Interviewer: What does the starting design look like on its target, a sigma factor-like helix-turn-helix DNA-binding protein from Lysobacter?

Target: MDADFPLPLDKRLPTPAERVWAEFLSVLDALPPTARAAFMLHDVFGATLEDVSLVLGQPPAACGEHLATARRCAHEHARRLASPTRPS

Starting antibody Fv: VH: EVQLVESGPALVKPTQTLTLTCSFSGFSLSDSGVGISWIRQPPGKALEWLALILAFDEYEYITYSSSLKTRLTISKDTSKSQVVLTMTNMDPVDTATYYCARAIGPGGPGQNVFDLWGRGTLVTVSS VL: QPVLTQPPSASGTPGQRVTISCSGSSSIIEKNPVSWYQQVPGTAPKLLIYGNNNRPSGVPDRFSGSKSATSASLAISGLQSEDEADYYCAARERTGSLQFVFGGGTKLTVL

Predicted complex (target, then binder):
Amino acid sequence: MDADFPLPLDKRLPTPAERVWAEFLSVLDALPPTARAAFMLHDVFGATLEDVSLVLGQPPAACGEHLATARRCAHEHARRLASPTRPS
Amino acid sequence: EVQLVESGPALVKPTQTLTLTCSFSGFSLSDSGVGISWIRQPPGKALEWLALILAFDEYEYITYSSSLKTRLTISKDTSKSQVVLTMTNMDPVDTATYYCARAIGPGGPGQNVFDLWGRGTLVTVSS
Amino acid sequence: QPVLTQPPSASGTPGQRVTISCSGSSSIIEKNPVSWYQQVPGTAPKLLIYGNNNRPSGVPDRFSGSKSATSASLAISGLQSEDEADYYCAARERTGSLQFVFGGGTKLTVL
């Protein structure tokens, strides 16, 4: 399947890390667009909170709450992946 | 098929404004975590990042190289799957191959990379 | 001084291991994931390594990356003639608005 650079990156099979990231992004899709956008801008791409505030049209305090919501979702998703299933 | 193609003039005169278009297919800027960036490379020299546009639902985020930001404007035309870069006051030192590239964050937060590049377009600024 | 410093050239013979360094401040290198791009002369750059040491699918496992506080390294084992190219490290910068920086590039010659 994957010969040396014969296909664009997005047509190759994803690595294990890319699969975990894709799962995480799908969980974020259940969040309000503002929380998802704040997380993607600030935590993923590294925009400042001031930039996030300008993009969303909301004060920094509200943007901080959006980030906290998205981060709680990320934390709970990570805990779920780390917890073993216990058969009975 | 996923690709990006740069288009614009091959030759501009000093002081003129350069307008470059990145036409892309096989993906959408509305996808989470996907953006378009412009990077240039003077002949025989290093890559230089110019600008980034990210789009999320109804939001967009734009950033420019700090040394060039007063000369650059990046915008999108979602109806045509295009991103346009404008650079004012061109000078012979701006002669370079200009690339557009897709920006993504593979593998987790903070991992910004340019995973797909156009073939580039050479822009020569005459004397 | 450039934000990310690479040696301008490197060389090796087929089968050897070659490393290419990328030096910068800890505020850039330690704090941000480093990526590497390969550019064969006359072509566009291609992503080679992301997140310091991850290979995209389709990149041979003889390419690897590593990082310390102020330096990143690209290693190429089992050097082959098709590895002759320019190599660029890159990282984002988080002080102020988002910025991306490339190293000055390293021209690798296969002897």
């Amino acid at each position: 399947m994957d010969a040396d650079f014969p296909l664009p990156l997005d047509k190759r099979l994803p690595t294990p890390a890319e699969r975990v990231w894709a799962e995480f992004l799908s969980v974020l899709d259940a969040l309000p667009p503002t929380a998802r956008a704040a997380f993607m801008l600030h935590d993923v791409f590294g925009a400042t909170l001031e930039d996030v505030s300008l993009v969303l049209g909301q004060p920094p305090a509200a943007c901080g709450e959006h980030l906290a919501t998205a981060r709680r979702c990320a934390h709970e998703h990570a805990r779920r992946l780390a917890s073993p299933t216990r058969p009975s | 098929e996923v690709q990006l193609v740069e288009s614009g003039p091959a030759l501009v005169k000093p002081t003129q404004t350069l307008t470059l278009t990145c036409s892309f297919s096989g993906f959408s800027l509305s996808d989470s975590g996907v953006g378009i960036s412009w990077i240039r490379q003077p002949p025989g020299k290093a890559l230089e990042w110019l600008a980034l546009i990210l789009a999320f639902d109804e939001y967009e985020y734009i950033t420019y190289s700090s040394s060039l930001k007063t000369r650059l404007t990046i915008s999108k035309d979602t109806s045509k799957s295009q991103v346009v870069l404008t650079m004012t006051n061109m000078d012979p030192v701006d002669t370079a191959t200009y690339y557009c590239a897709r920006a993504i964050g593979p593998g987790g937060p903070g991992q910004n990379v340019f995973d797909l590049w156009g073939r580039g377009t050479l822009v020569t600024v005459s004397s | 001084q450039p934000v990310l410093t690479q040696p301008p050239s490197a060389s090796g013979t087929p089968g050897q291991r070659v490393t290419i360094s990328c030096s910068g401040s800890s505020s850039i290198i330690e704090k941000n994931p480093v990526s590497w791009y390969q550019q064969v002369p006359g072509t566009a750059p291609k992503l080679l390594i992301y997140g310091n040491n991850n290979r995209p699918s389709g990149v041979p496992d003889r390419f690897s990356g590593s990082k310390s506080a102020t330096s990143a390294s690209l290693a190429i084992s089992g050097l082959q003639s098709e590895d002759e190219a320019d190599y660029y490290c890159a990282a984002r910068e988080r002080t102020g608005s988002l910025q991306f920086v490339f190293g000055g590039g390293t021209k690798l010659t296969v002897l």

Designer: Every structure and outcome here is a computed prediction, not a measurement. Binder residues carry HC or LC, for heavy or light chain, and are numbered sequentially; unlabelled residues are the target's.

CDR-H2 covers a largely hydrophobic patch. HC Phe56 lies against Met40 and Leu41, HC Tyr59 against Ala37, Val55 and Leu56, and HC Tyr61 between Leu41 and Val55. HC Leu54 and LC Leu98 meet Phe45, while both CDR3 loops hydrogen-bond to the nearby target backbone.

Interviewer: HC G108M replaces a CDR-H3 glycine that grazes Trp21. Is it worth pursuing?

Designer: Not for binding, which is predicted to be unchanged. The pose shifts, but methionine still only grazes Trp21. The starting design remains our baseline until something beats it.

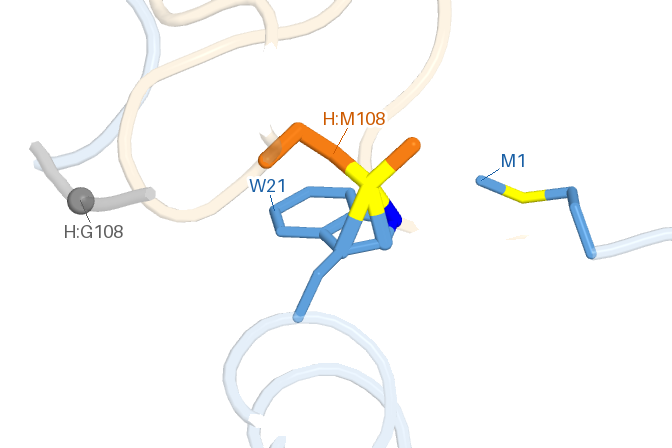
HC G108M near Met1 and Trp21, with the old binder overlaid on the new pose, the old residue gray, the new orange and the target blue. In every panel, a dashed line is a polar contact in that particular model; only those that persist from model to model count as bonds in the text.

Interviewer: LC Ser57, in CDR-L2, brushes Arg12 and Thr15. Does the antibody bind better with LC S57I?

Designer: No, predicted binding is about the same. Isoleucine settles against Pro14 in a shifted pose, apparently adding little.

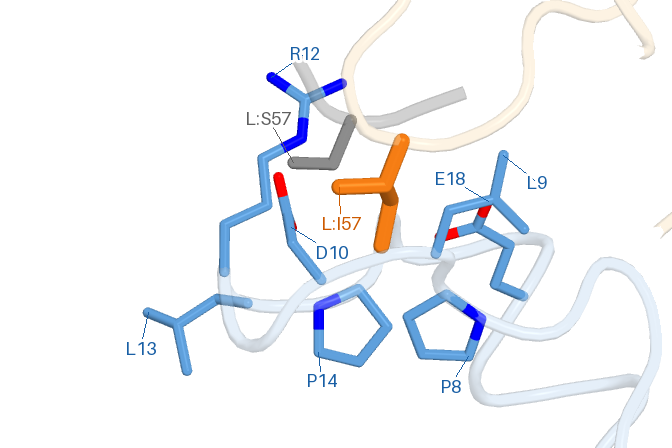
LC S57I with target residues including Arg12, Leu13 and Pro14.

Interviewer: HC P109I + LC R94H alters both CDR3 loops. The proline skims Asp43 and Val44, the arginine His42 and Gly46. If built, would this beat the baseline?

Designer: Probably not; they're predicted to be even. Isoleucine reaches Phe39, histidine skims Gly46, and HC Ser32 gains a hydrogen bond to Arg36, all without net benefit.

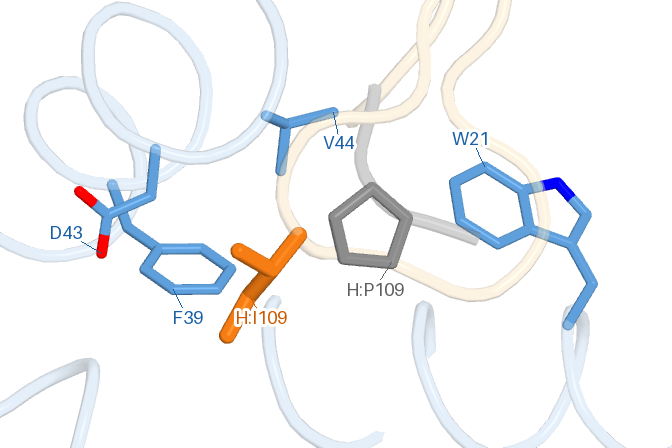
HC P109I among Trp21, Phe39, Asp43 and Val44.

Interviewer: LC S57T + LC L98K changes the serine near Arg12 and Thr15, and the CDR-L3 leucine on Phe45. What happens to the bound state?

Designer: It's predicted to be destabilised. Threonine brushes Glu18 and lysine lies against Gly46. The pose shifts, separating HC Tyr61 from Val55 and breaking HC Gly110's backbone bond to Val44. Losing hydrophobic cover on Phe45 may be responsible, though the edits aren't separated.

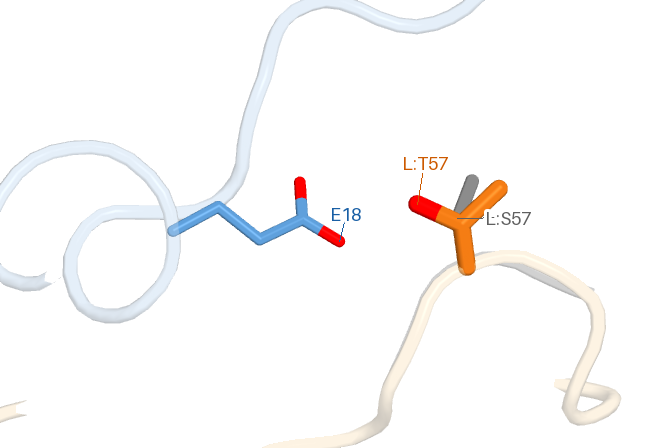
LC S57T near Glu18, with the old binder overlaid on the new pose.

Interviewer: LC Arg92, in CDR-L3, hydrogen-bonds to Phe45's backbone. Is LC R92L worth pursuing?

Designer: Not for binding; the prediction is level. Leucine hardly reaches Phe45, and the shifted pose loses HC Gly110's bond to Val44. New packing, HC Tyr59 on Thr34 and LC Leu98 on Ala47, may compensate.

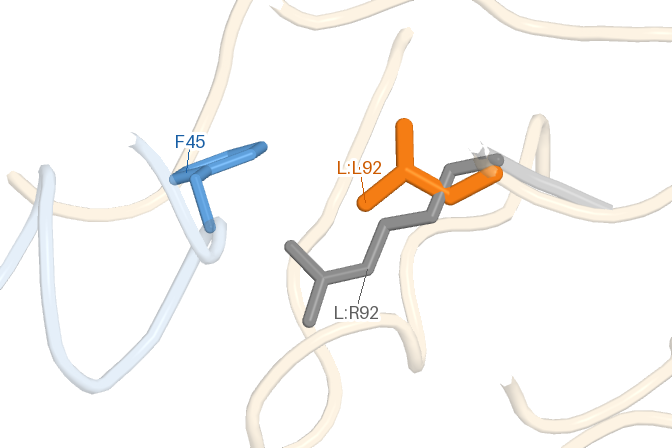
LC R92L beside Phe45, with the old binder overlaid on the new pose.

Interviewer: HC Tyr59 covers Ala37, Val55 and Leu56. HC Tyr61 contacts Leu41, Ala47 and Val55, and hydrogen-bonds to Asp51. Is binding better with HC Y59H + HC Y61I?

Designer: No, it's predicted to be far worse. No reliable pose emerges, so I can only infer that the smaller side chains cover this patch poorly.

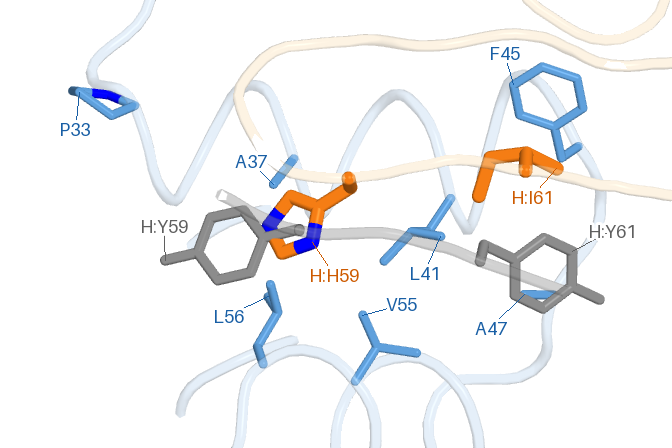
HC Y59H + HC Y61I with Ala37, Leu41, Val55 and Leu56.

Interviewer: HC Y59V + LC G96L replaces that same tyrosine and a CDR-L3 glycine grazing Thr48. Would it beat the baseline?

Designer: Probably not; it's expected to fall far short. The pose is too uncertain to read contacts from. Losing the ring or crowding the light-chain loop could each be responsible.

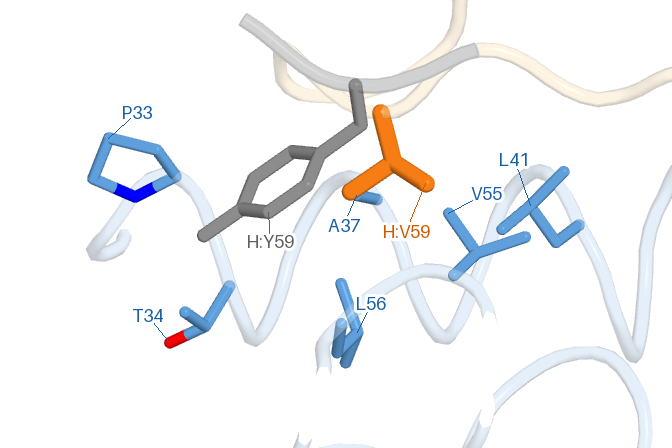
HC Y59V overlaid on the earlier pose, near Ala37, Val55 and Leu56.

Interviewer: HC Ser32, in CDR-H1, lightly touches Met40, and HC Asp57, in CDR-H2, forms a salt bridge with Arg36. How does HC S32A + HC D57A affect the bound state?

Designer: Its computed stability is essentially unaltered. HC Ala32 skims Leu25, Asp29, Arg36 and Met40, HC Ala57 has no lasting contact, and HC Tyr59 trades Ala37 for Thr34. The salt bridge looks dispensable.

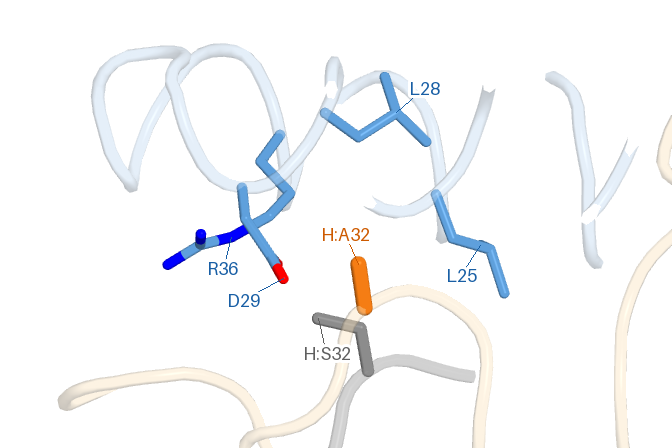
HC S32A near Leu25, Leu28, Asp29 and Arg36.

Interviewer: HC Pro106, in CDR-H3, just reaches Trp21. Is HC P106L worth pursuing?

Designer: Yes, it's predicted to bind better and becomes the baseline. Leucine rests against Glu18, as LC Tyr50 now does, and HC Tyr59 gains Thr34. Leucine's longer reach may help, as may freeing the backbone from proline's ring.

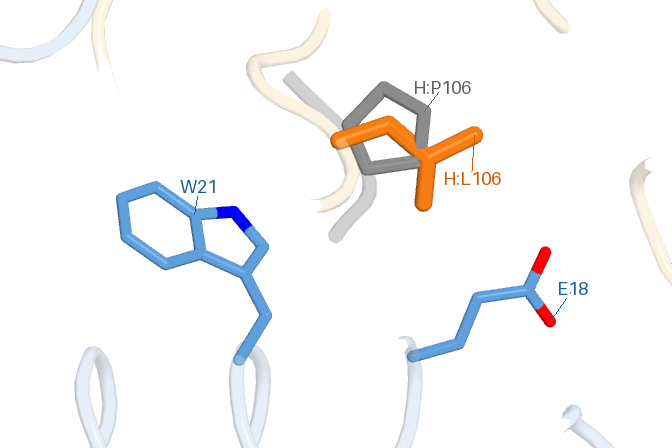
HC P106L beside Glu18 and Trp21.

Interviewer: HC Leu54 leans on Phe45, and LC Arg92 bonds to its backbone. Does HC L54R + LC R92F bind better?

Designer: No, worse in the prediction. Arginine still meets Phe45, while the new phenylalanine only grazes Gly46. The pose shifts: HC Phe56 gains Phe45, but HC Tyr59 loses Thr34 and HC Tyr61 loses Val55. Charge beside Phe45's ring may be unfavourable, though either edit could contribute.

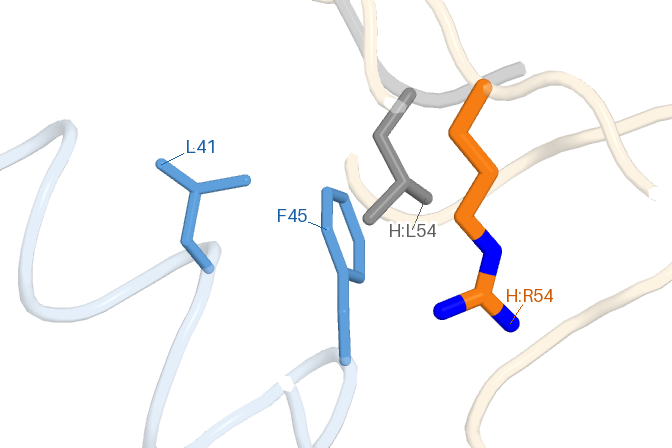
HC L54R beside Leu41 and Phe45.

Interviewer: HC Tyr59 now covers Pro33, Thr34, Ala37, Val55 and Leu56, and HC Ile104, in CDR-H3, brushes Phe45. Would HC Y59F + HC I104V beat the baseline?

Designer: Probably not; the prediction is a tie. Phenylalanine keeps all those partners except Ala37, and valine still brushes Phe45. That suggests the ring matters more than its hydroxyl.

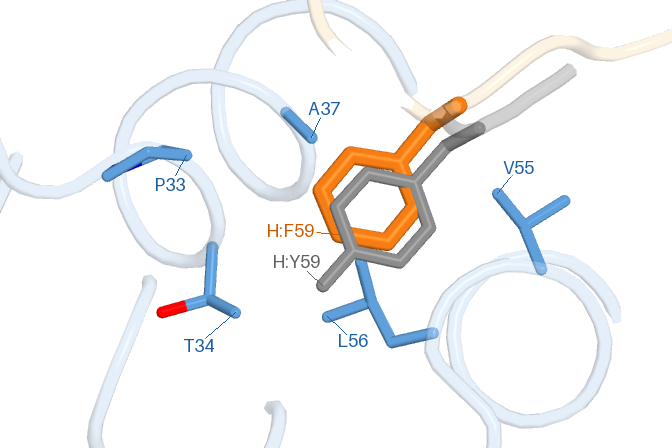
HC Y59F among Pro33, Thr34, Ala37, Val55 and Leu56.

Interviewer: HC Leu106 and the framework residue LC Tyr50 both lie against Glu18, the tyrosine also hydrogen-bonding to it. What does HC L106T + LC Y50H do to the bound state?

Designer: The modelled complex is destabilised. Threonine only skims Trp21, histidine holds no steady contact, and HC Pro109 leaves Trp21 as the pose shifts. Both replacements may be too short to hold Glu18.

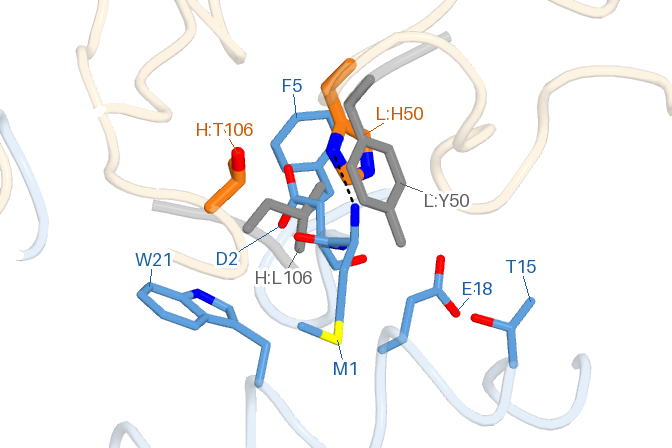
HC L106T + LC Y50H with Thr15, Glu18 and Trp21.

Interviewer: HC Asn112, in CDR-H3, hydrogen-bonds to Val44's backbone and sits against Phe45. Is HC N112K worth pursuing?

Designer: No, predicted binding is far worse. Lysine still meets Phe45, but the hydrogen bond goes, and HC Tyr59 loses Thr34. This spot probably suits a short, neutral amide better than a long, charged chain.

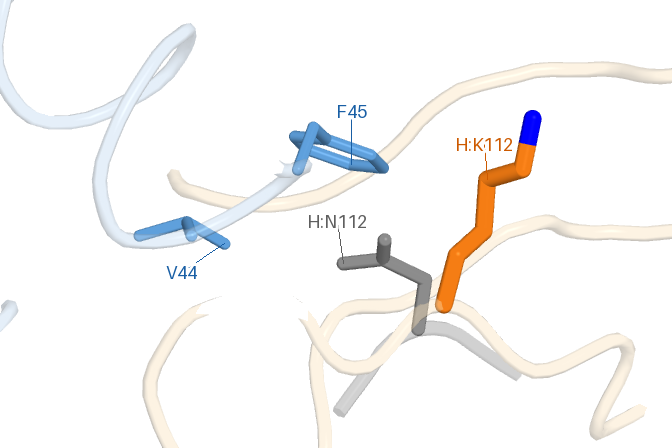
HC N112K beside Val44 and Phe45.

Interviewer: HC D57S replaces the aspartate paired with Arg36. Does it bind better?

Designer: No, about the same, as computed. Serine scarcely reaches Arg36, and LC Ser57 settles against Arg12. The salt bridge again seems optional, perhaps because water satisfies those charges nearly as well.

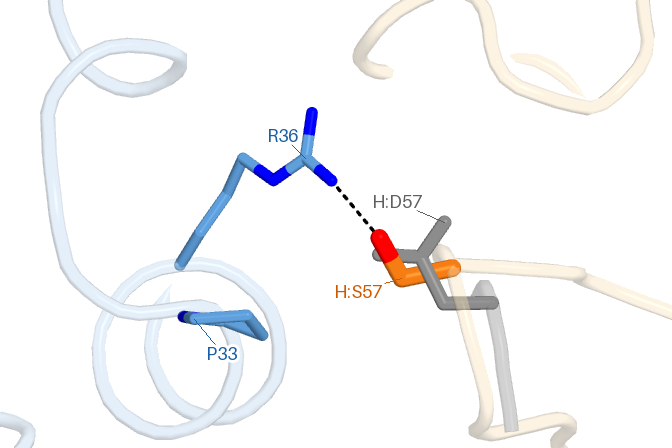
HC D57S near Pro33 and Arg36.

Interviewer: HC Y61L replaces the tyrosine spanning Leu41, Ala47, Asp51 and Val55. If built, would it beat the baseline?

Designer: Probably not; it's predicted to fall far short. Leucine keeps Leu41 and Val55 but loses Ala47 and the Asp51 hydrogen bond, and new light-chain contacts don't make up for it. Hydrophobicity alone seems insufficient here.

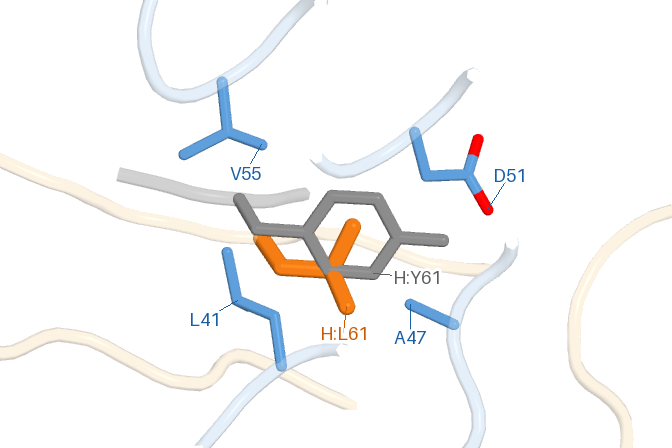
HC Y61L among Leu41, Ala47, Asp51 and Val55.

Interviewer: HC Glu60, in CDR-H2, grazes Val55, and HC Gly105, in CDR-H3, hydrogen-bonds through its backbone to Trp21. How does HC E60S + HC G105T affect the bound state?

Designer: It's predicted to be stabilised, so both edits join the baseline. Serine still grazes Val55. Threonine keeps the backbone bond, adds another hydrogen bond to Trp21, and nestles among Trp21, Val44 and Phe45. HC Ser32 now bonds to Asp29, while HC Asn112 stops packing against Phase45's neighbourhood in the same way, moving its bond from Val44's backbone to Phe45's. Threonine plausibly fills a gap, but neither edit is isolated.

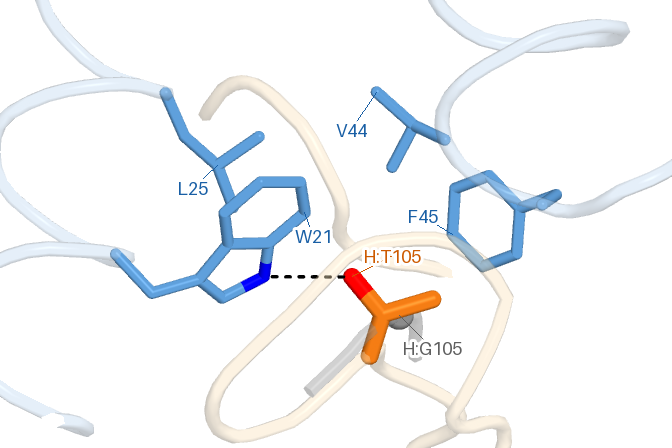
HC G105T among Trp21, Leu25, Val44 and Phe45.

Interviewer: HC Gly110, in CDR-H3, bonds backbone to backbone with Val44, and LC Tyr50 holds Glu18. Is HC G110A + LC Y50R worth pursuing?

Designer: No, it's expected to bind worse. Alanine keeps the backbone bond and arginine forms a salt bridge with Glu18, so the contacts don't readily explain the decline.

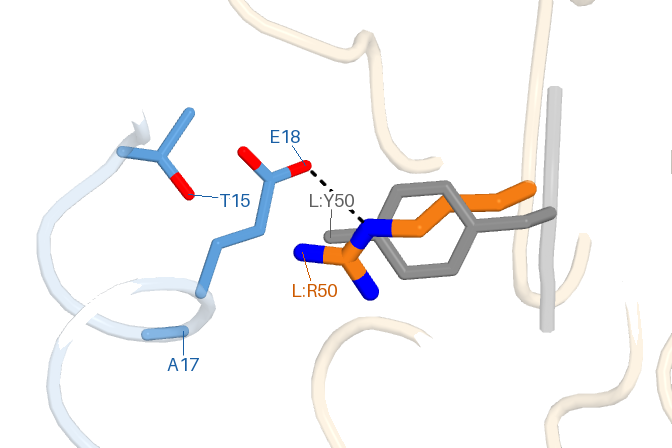
LC Y50R near Thr15, Ala17 and Glu18.

Interviewer: Is binding better with HC G110Y, at that same glycine bonded to Val44?

Designer: No, it's predicted to be about the same. Tyrosine keeps the bond and lies against Asp43, Val44 and Gly46, while LC Arg92 switches its bond to Gly46's backbone. Tolerance of so large a residue suggests, without proving, that LC Y50R drives the previous decline.

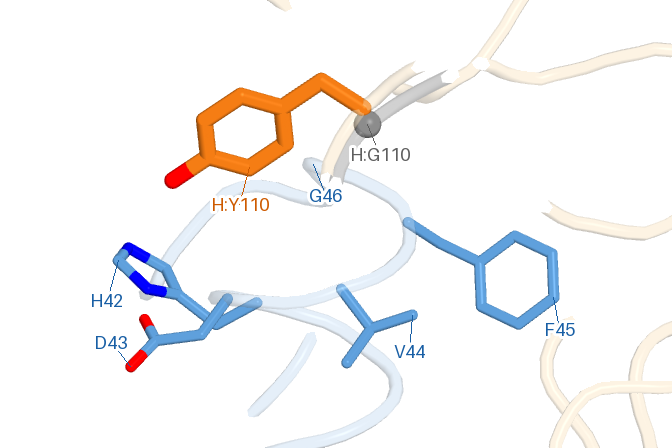
HC G110Y with His42, Asp43, Val44, Phe45 and Gly46.

Interviewer: Which design is best overall?

Designer: The one carrying HC E60S + HC G105T + HC P106L, predicted to bind far better than the start, with a confidently modelled interface.

Its sequence: VH: EVQLVESGPALVKPTQTLTLTCSFSGFSLSDSGVGISWIRQPPGKALEWLALILAFDEYSYITYSSSLKTRLTISKDTSKSQVVLTMTNMDPVDTATYYCARAITLGGPGQNVFDLWGRGTLVTVSS VL: QPVLTQPPSASGTPGQRVTISCSGSSSIIEKNPVSWYQQVPGTAPKLLIYGNNNRPSGVPDRFSGSKSATSASLAISGLQSEDEADYYCAARERTGSLQFVFGGGTKLTVL

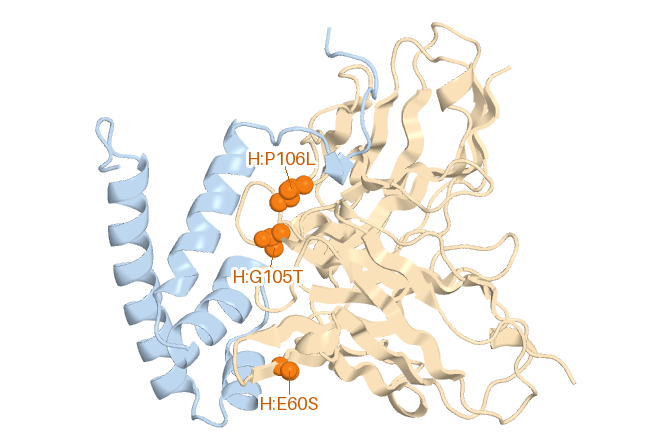
The whole final complex, target pale blue and binder pale orange, with side chains that differ from the start as orange spheres.

Interviewer: What does this target want from a binder?

Designer: The predictions favour aromatic cover around Leu41 and Val55: tyrosine at HC 61, reaching Asp51, and tyrosine or phenylalanine at HC 59. Around Val44 and Phe45, they favour asparagine at HC 112 for backbone bonding, with leucines retained at HC 54 and LC 98. Toward Glu18 and Trp21, they favour leucine at HC 106 and, on evidence from paired edits, tyrosine at LC 50 and threonine at HC 105 alongside serine at HC 60.

They argue against shrinking the CDR-H2 aromatics or introducing positive charges beside Phe45's ring. The Arg36 salt bridge appears optional, and extra bulk at HC 108, HC 110 or LC 57 brings no predicted gain.